# Editing a minibinder against a HepT-like protein

The target is the HepT-like domain-containing protein from Syntrophorhabdus sp. PtaB.Bin047.

Target sequence: MLAPSLDVQIELDRIQKECEKLRRSHELFLAETNTETKEAYGSMMALVLHGVYAGIERVLRDIVRYFDGQLPVGSDWHAKLLVRACNPNPGVREAVISERTAAELGNLRSFSRLVESIYQSSLDFNRVSSMSERALNVVPAVINEIEGFTQSKHGPDL

Starting binder sequence: SRLSILKGVLKILEKGESDEMIEEIIFDFAVALGFIPYDDDYTFEEKIRALRELIRRLEEEERQ

Computed backbone of the complex, before any changes:
């Protein structure tokens, strides 16, 4: 599919909703003083953070697959996807995201893998809180850059 | 622990101060961790009852 503006925008709207969930759970985590309640907010915040990153990666994956014809291969394909997305593919498409955004997403990806399908009670919730703050700062930039990409004219149709 | 996390979740819901967004996060979290099954037909109260029942069972298991 040419990443039709509607389909990508639907996913971006979902990411925005997840980002607001992240903001709210982060606020409640910071304000909470009861140990059990704070740990619950921390665990929920970690799951939401994972979902935010996974949503962004899914959008980037779909765009790269559509324009480039295939995804990076190998066990490190997730990291290669970010590299691919922040670089133009000559004659096919411009960069989807900036290098700065890709670097922040790489940090977020590395942390998000630690959360994936692991025991939440073993997490350092202060670190989850710090990563959530960084995610809240970068997600608007990611959305703007992807929206800019989908709204401008691109190389030859595939 | 799983029980400690679940008790914290229930405390959040029982405060009555949670909004719909927080409730959605809580139930997505419980489903993702396998604490309750996914079911779009469940009402909020049915989901709360399921969480309370799970907590009761885990407490009983701790007593041997």

All structures and binding effects here are predicted by computation; none is measured in a laboratory.

## 1. Met21 to Phe

True or false: relative to the starting design, our first incumbent, phenylalanine in place of Met21 would favor binding.

Result: False; it is predicted to disfavor binding. Met21, in the binder's second helix, rests against the target's Glu20, Lys21 and Arg24. The mutant cannot be placed reliably on the target. A flexible methionine may follow these long, charged side chains better than a rigid ring can.

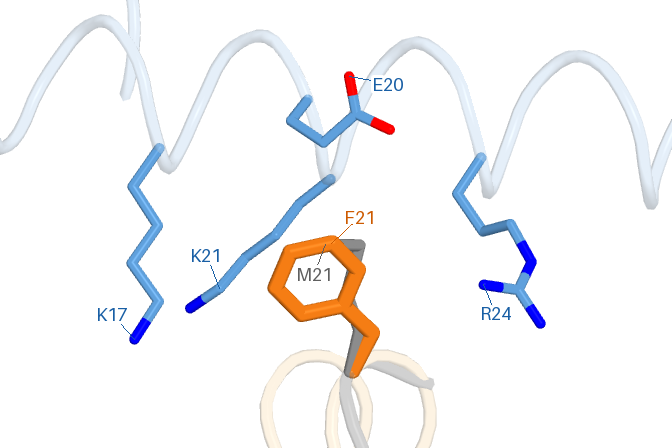
Phenylalanine (orange) in place of Met21 (gray), with the target's Lys17, Glu20, Lys21 and Arg24 (blue). Dashes in these pictures mark polar contacts in a single prediction; the text follows the consensus of the predictions, so the two can differ.

## 2. Ile22 to Tyr

Is binding impaired by tyrosine in place of Ile22?

Result: Yes, severely, the prediction says. This second-helix isoleucine lies against the target's Arg24 and Leu28, and with tyrosine no convincing complex emerges. The site probably suits a compact hydrocarbon better than a long ring tipped with a hydroxyl.

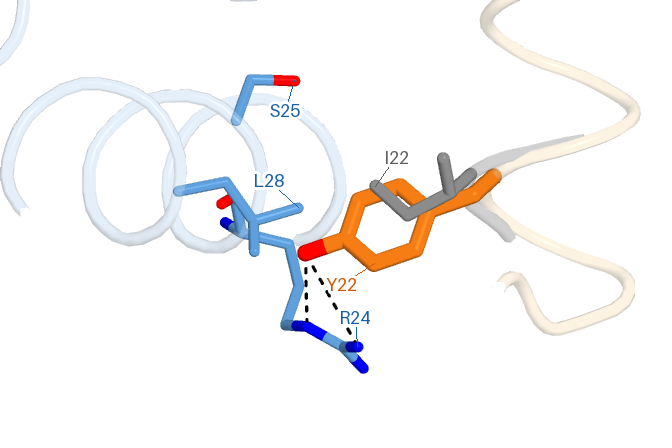
Tyrosine in place of Ile22, with the target's Arg24, Ser25 and Leu28.

## 3. Gly8 to Ala

Suppose we put alanine in place of Gly8. What would happen to binding?

Result: Probably little change at all. Either residue, in the binder's first helix, only grazes the target's Glu36, Thr37 and Ala40. The binder's Lys11 loses its salt bridge to the target's Glu36 without evident cost. A methyl group seems to fit, but the incumbent stays.

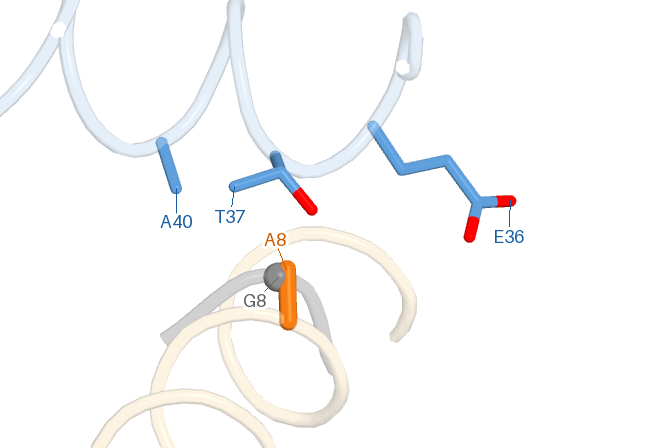
Alanine in place of Gly8, with the target's Glu36, Thr37 and Ala40.

## 4. Ile12 to Tyr

How does tyrosine in place of Ile12 look for binding?

Result: Very poor; predicted binding deteriorates sharply. From the first helix, Ile12 nestles against the target's Thr37 and Tyr41. The mutant has no dependable bound arrangement, perhaps because the ring needs more room than this spot offers.

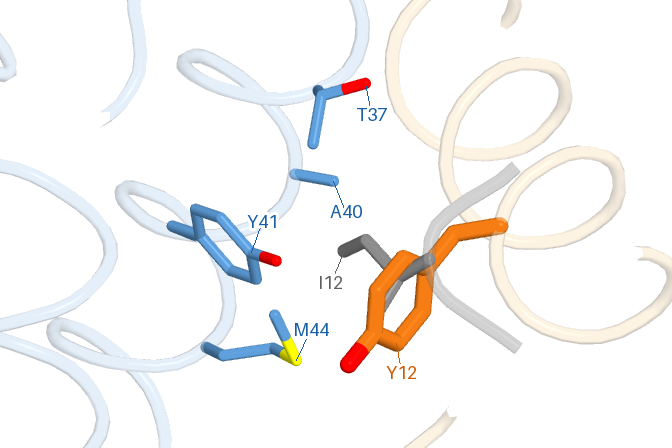
Tyrosine in place of Ile12, with the target's Thr37, Ala40, Tyr41 and Met44.

## 5. Leu33 to Val

Does valine in place of Leu33 undermine what the incumbent already does well?

Result: No, it builds on it, with better predicted binding. Leu33, late in the second helix, has no lasting contact with the target, whereas valine meets the target's loop residue Tyr119. The binder's Ile5 also gains contact with the target's Ser43. The shorter side chain may let the binder settle closer. This mutant becomes the incumbent.

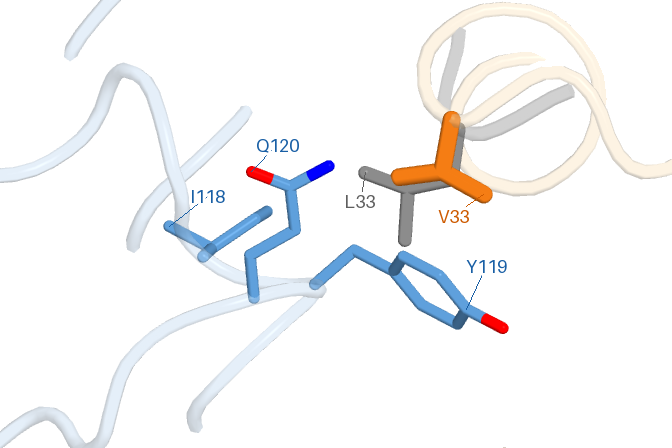
Valine in place of Leu33, with the target's Ile118, Tyr119 and Gln120.

## 6. Met21 to Tyr

A basic question: what does tyrosine in place of Met21 do to affinity?

Result: It greatly reduces predicted affinity. Methionine's fit against the target's Glu20, Lys21 and Arg24 gives way to an uncertain placement. Both aromatic edits here fare badly, which points to the ring's shape as the difficulty.

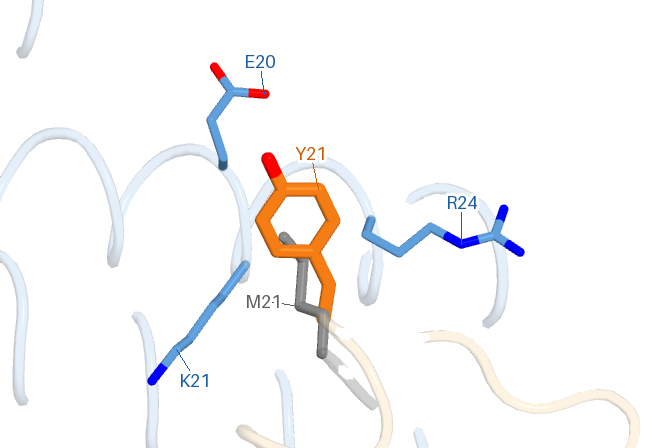
Tyrosine in place of Met21, with the target's Glu20, Lys21 and Arg24.

## 7. Gly8 to Phe

True or false: relative to the incumbent, phenylalanine in place of Gly8 would favor binding.

Result: False; it is expected to disfavor binding strongly. Glycine just brushes the target's Glu36, Thr37 and Ala40, and this mutant finds no trustworthy position. Since alanine is tolerated, the gap likely admits a methyl group but not a ring.

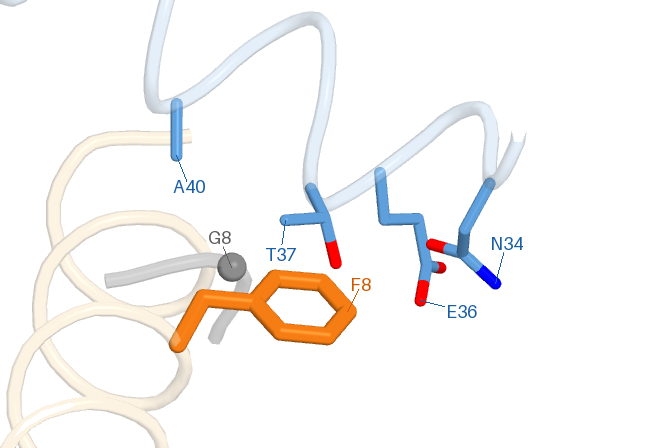
Phenylalanine in place of Gly8, with the target's Asn34, Glu36, Thr37 and Ala40.

## 8. Ile12 to Leu

Is binding impaired by leucine in place of Ile12?

Result: No, it is predicted to be preserved. Leucine keeps the target's Thr37 and Tyr41 and also reaches its Met44. Elsewhere, the binder's Ile5 gains the target's Glu39, while the binder's Ala32 loses the target's Leu47. Matching size and hydrophobicity plausibly explain the tie. The incumbent keeps isoleucine.

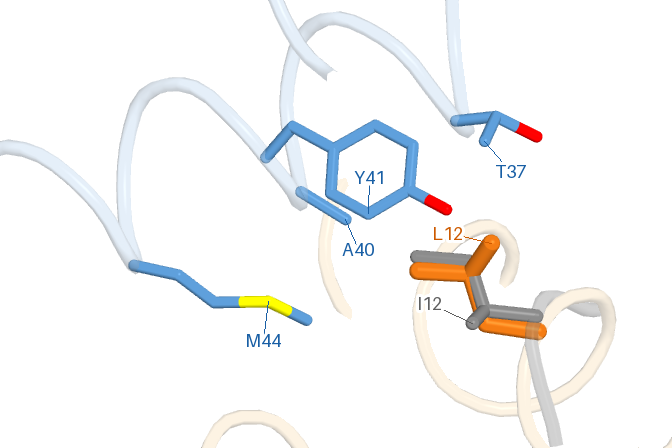
Leucine in place of Ile12, with the target's Thr37, Ala40, Tyr41 and Met44.

## 9. Ile12 to Trp

Suppose we put tryptophan in place of Ile12. What would happen to binding?

Result: It would probably weaken a great deal. Where isoleucine sits against the target's Thr37 and Tyr41, tryptophan yields no credible complex. As with tyrosine, excess bulk is the likely cause.

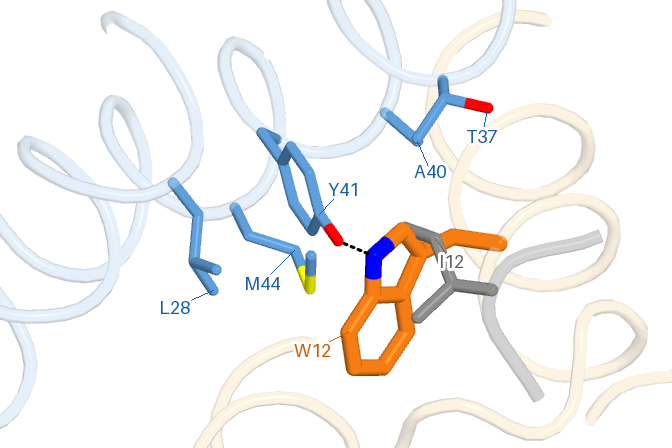
Tryptophan in place of Ile12, with the target's Leu28, Thr37, Ala40, Tyr41 and Met44.

## 10. Phe35 to Val

How does valine in place of Phe35 look for binding?

Result: Unremarkable, with predicted binding about unchanged. Neither side chain at this binder loop position holds a contact with the target, so the interface presumably has little to lose. The incumbent stands.

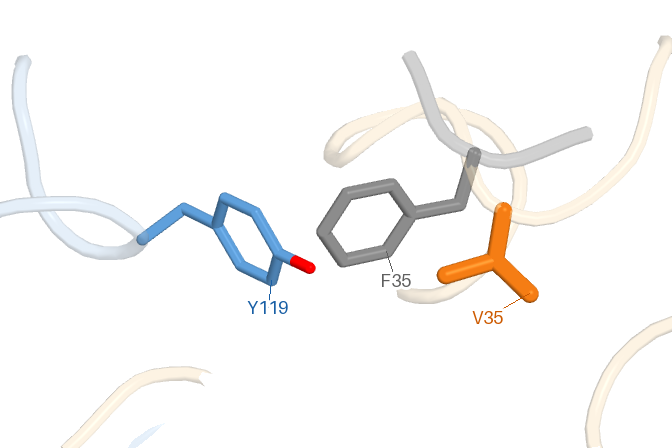
Valine in place of Phe35, with the target's Tyr119.

## 11. Phe29 to His

Does histidine in place of Phe29 undermine what the incumbent already does well?

Result: No, it keeps pace in the prediction. Phe29, in the second helix, covers the target's Ser43, Met44 and Leu47. Histidine retains all three, leans on the target's Tyr119, and hydrogen bonds to Ser43 and Tyr119. The binder's Ile5 also picks up the target's Glu39. The new bonds may merely repay the cost of taking a polar ring out of water. Phenylalanine stays.

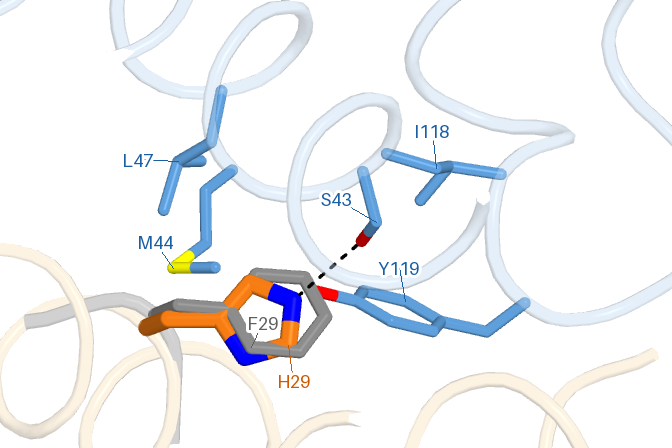
Histidine in place of Phe29, with the target's Ser43, Met44, Leu47, Ile118 and Tyr119.

## 12. Ile26 to Met

What does methionine in place of Ile26 do to affinity?

Result: It reduces computed affinity. This second-helix isoleucine touches the target's Met44, and methionine extends to its Tyr41 too. However, the target's Lys21 loses its packing with the binder's Glu24 and its salt bridge with the binder's Asp28. The longer side chain may shift how the helix sits.

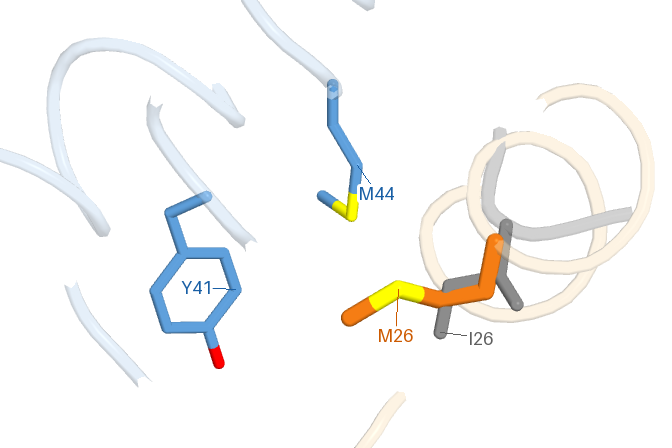
Methionine in place of Ile26, with the target's Tyr41 and Met44.

## 13. Ser1 to His

True or false: relative to the incumbent, histidine in place of Ser1 would favor binding.

Result: False; binding is predicted to be essentially unaffected. Serine, at the binder's tip, makes no consistent contact, while histidine reaches the target's Tyr119. A contact from a presumably mobile chain end may be worth little. The edit is not kept.

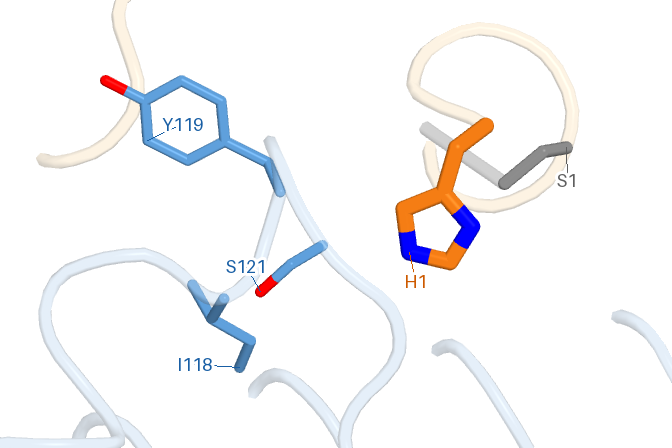
Histidine in place of Ser1, with the target's Ile118, Tyr119 and Ser121.

## 14. Ile12 to Thr

Is binding impaired by threonine in place of Ile12?

Result: Yes, the predicted impairment is large. Threonine branches like isoleucine but is smaller and polar, and the mutant has no well-defined placement. The target's Thr37 and Tyr41 seem to need enough hydrocarbon against them, so avoiding bulk is only part of the requirement.

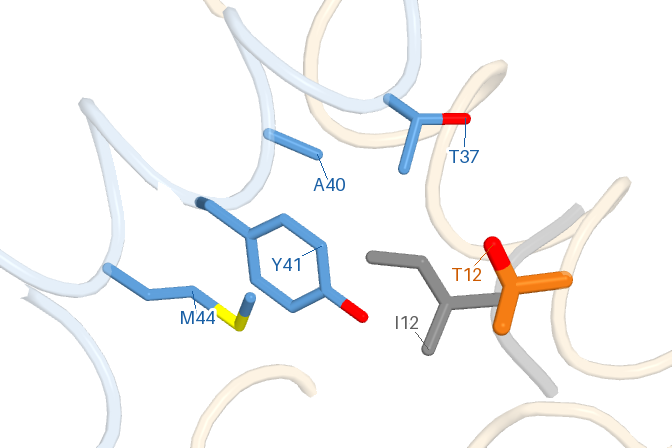
Threonine in place of Ile12, laid onto the earlier design's pose, with the target's Thr37, Ala40, Tyr41 and Met44.

## 15. Ile12 to Glu

Suppose we put glutamate in place of Ile12. What would happen to binding?

Result: It would probably weaken drastically. Again no reliable complex appears. Confining a negative charge against the target's Thr37 and Tyr41, where isoleucine offers a nonpolar surface, is likely costly.

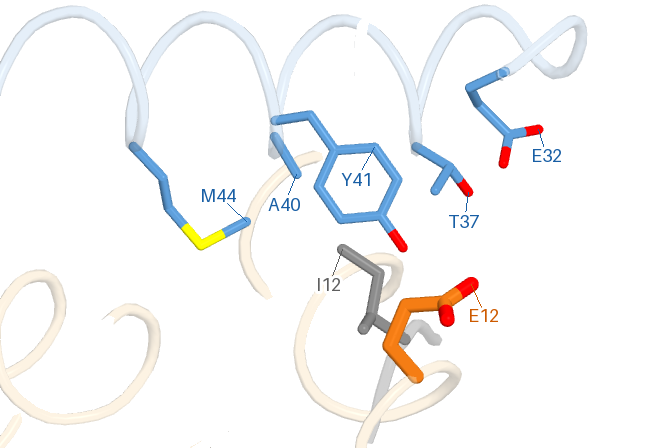
Glutamate in place of Ile12, with the target's Glu32, Thr37, Ala40, Tyr41 and Met44.

## 16. Ser1 to Glu

How does glutamate in place of Ser1 look for binding?

Result: Poor; modelled binding deteriorates. Neither residue engages the target steadily, but the binder's Ser4 loses its hydrogen bond to the target's Glu39, and the binder's Ile5 leaves the target's Ser43. Since histidine is tolerated, the negative charge may be what unsettles this end of the first helix.

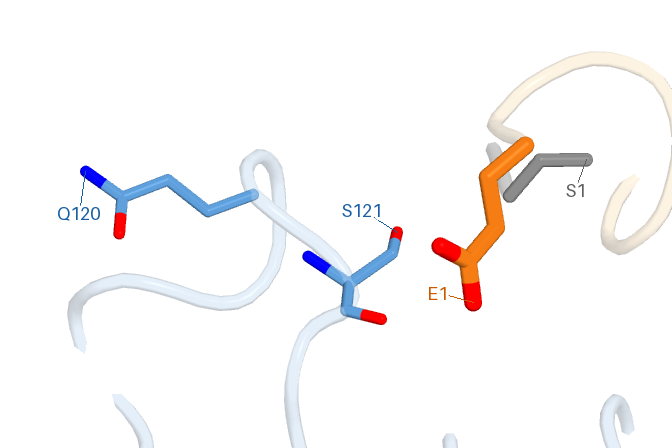
Glutamate in place of Ser1, with the target's Gln120 and Ser121.

## 17. Ile25 to Val

Does valine in place of Ile25 undermine what the incumbent already does well?

Result: No, it builds on it, with far better predicted binding. In the incumbent's second helix, Ile25 contacts the target's Lys21 and Met44. Valine keeps both and adds the target's Val48, which isoleucine also touches in the starting design. One carbon fewer may let the helix seat more snugly.

The contacts do not fully explain the gain: the binder's Ala32 leaves the target's Leu47, and the target's Lys21 loses the same packing with Glu24 and salt bridge with Asp28 as in mutant 12. Those binder contacts are apparently dispensable. This mutant becomes the incumbent.

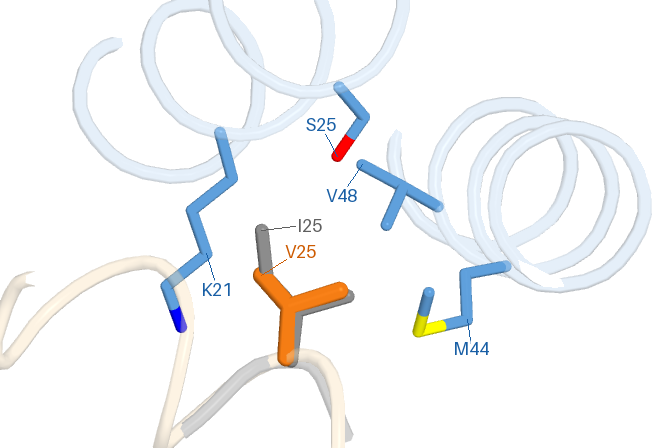
Valine in place of Ile25, with the target's Lys21, Ser25, Met44 and Val48.

## 18. Val9 to Met

What does methionine in place of Val9 do to affinity?

Result: It lowers predicted affinity steeply. Val9, in the first helix, skims the target's Ala40, while methionine presses on the target's Met44. The binder's Lys15, Ile22 and Glu24 gain contacts with the target's Glu32, Met44 and Lys21, respectively. But the binder's Lys7 leaves the target's Glu36, and the binder's Phe29 loses the target's Ser43 and Met44. Methionine may crowd that ring out of its place. The incumbent stands.

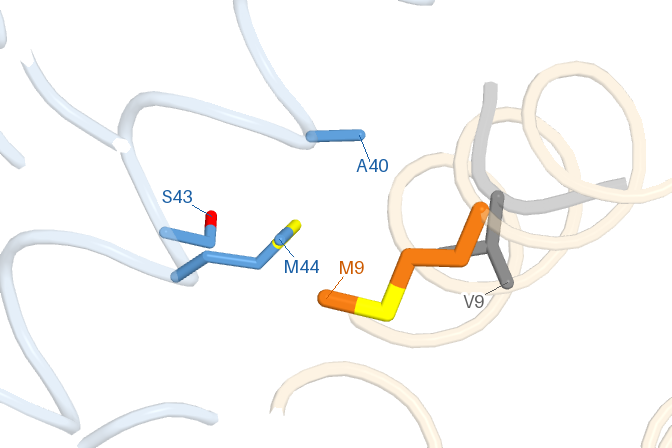
Methionine in place of Val9, with the target's Ala40, Ser43 and Met44.

## What this target wants

The best design carries valine in place of both Leu33 and Ile25. It is predicted to bind far better than the starting design, through a confidently modelled interface.

Final sequence: SRLSILKGVLKILEKGESDEMIEEVIFDFAVAVGFIPYDDDYTFEEKIRALRELIRRLEEEERQ

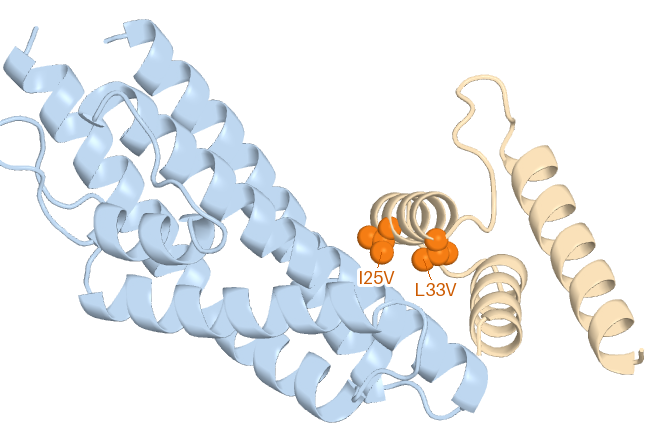
The final complex, with the target pale blue, the binder pale orange and the edited side chains as orange spheres.

The predictions favor modestly sized nonpolar side chains against the target's helices. At the center, the binder's Val25, Ile26 and Phe29 surround the target's Met44, with histidine an acceptable alternative at 29. Binder position 12 needs isoleucine or leucine against the target's Thr37 and Tyr41. The binder's flexible Met21 and compact Ile22 flank the target's Arg24, and the binder's Val33 meets the target's Tyr119.

Polar contacts accompany this core, though no edit tests them directly: the binder's Ser4, Lys11, Asp19 and Glu24 pair with the target's Glu39, Glu36, Arg24 and Lys21, respectively.

On the binder, the predictions disfavor aromatic rings at 8, 12, 21 and 22, threonine or glutamate at 12, methionine at 9 or 26, and glutamate at 1. Extra contacts alone do not ensure a gain, and both predicted improvements come from shortening a hydrophobic side chain by one carbon.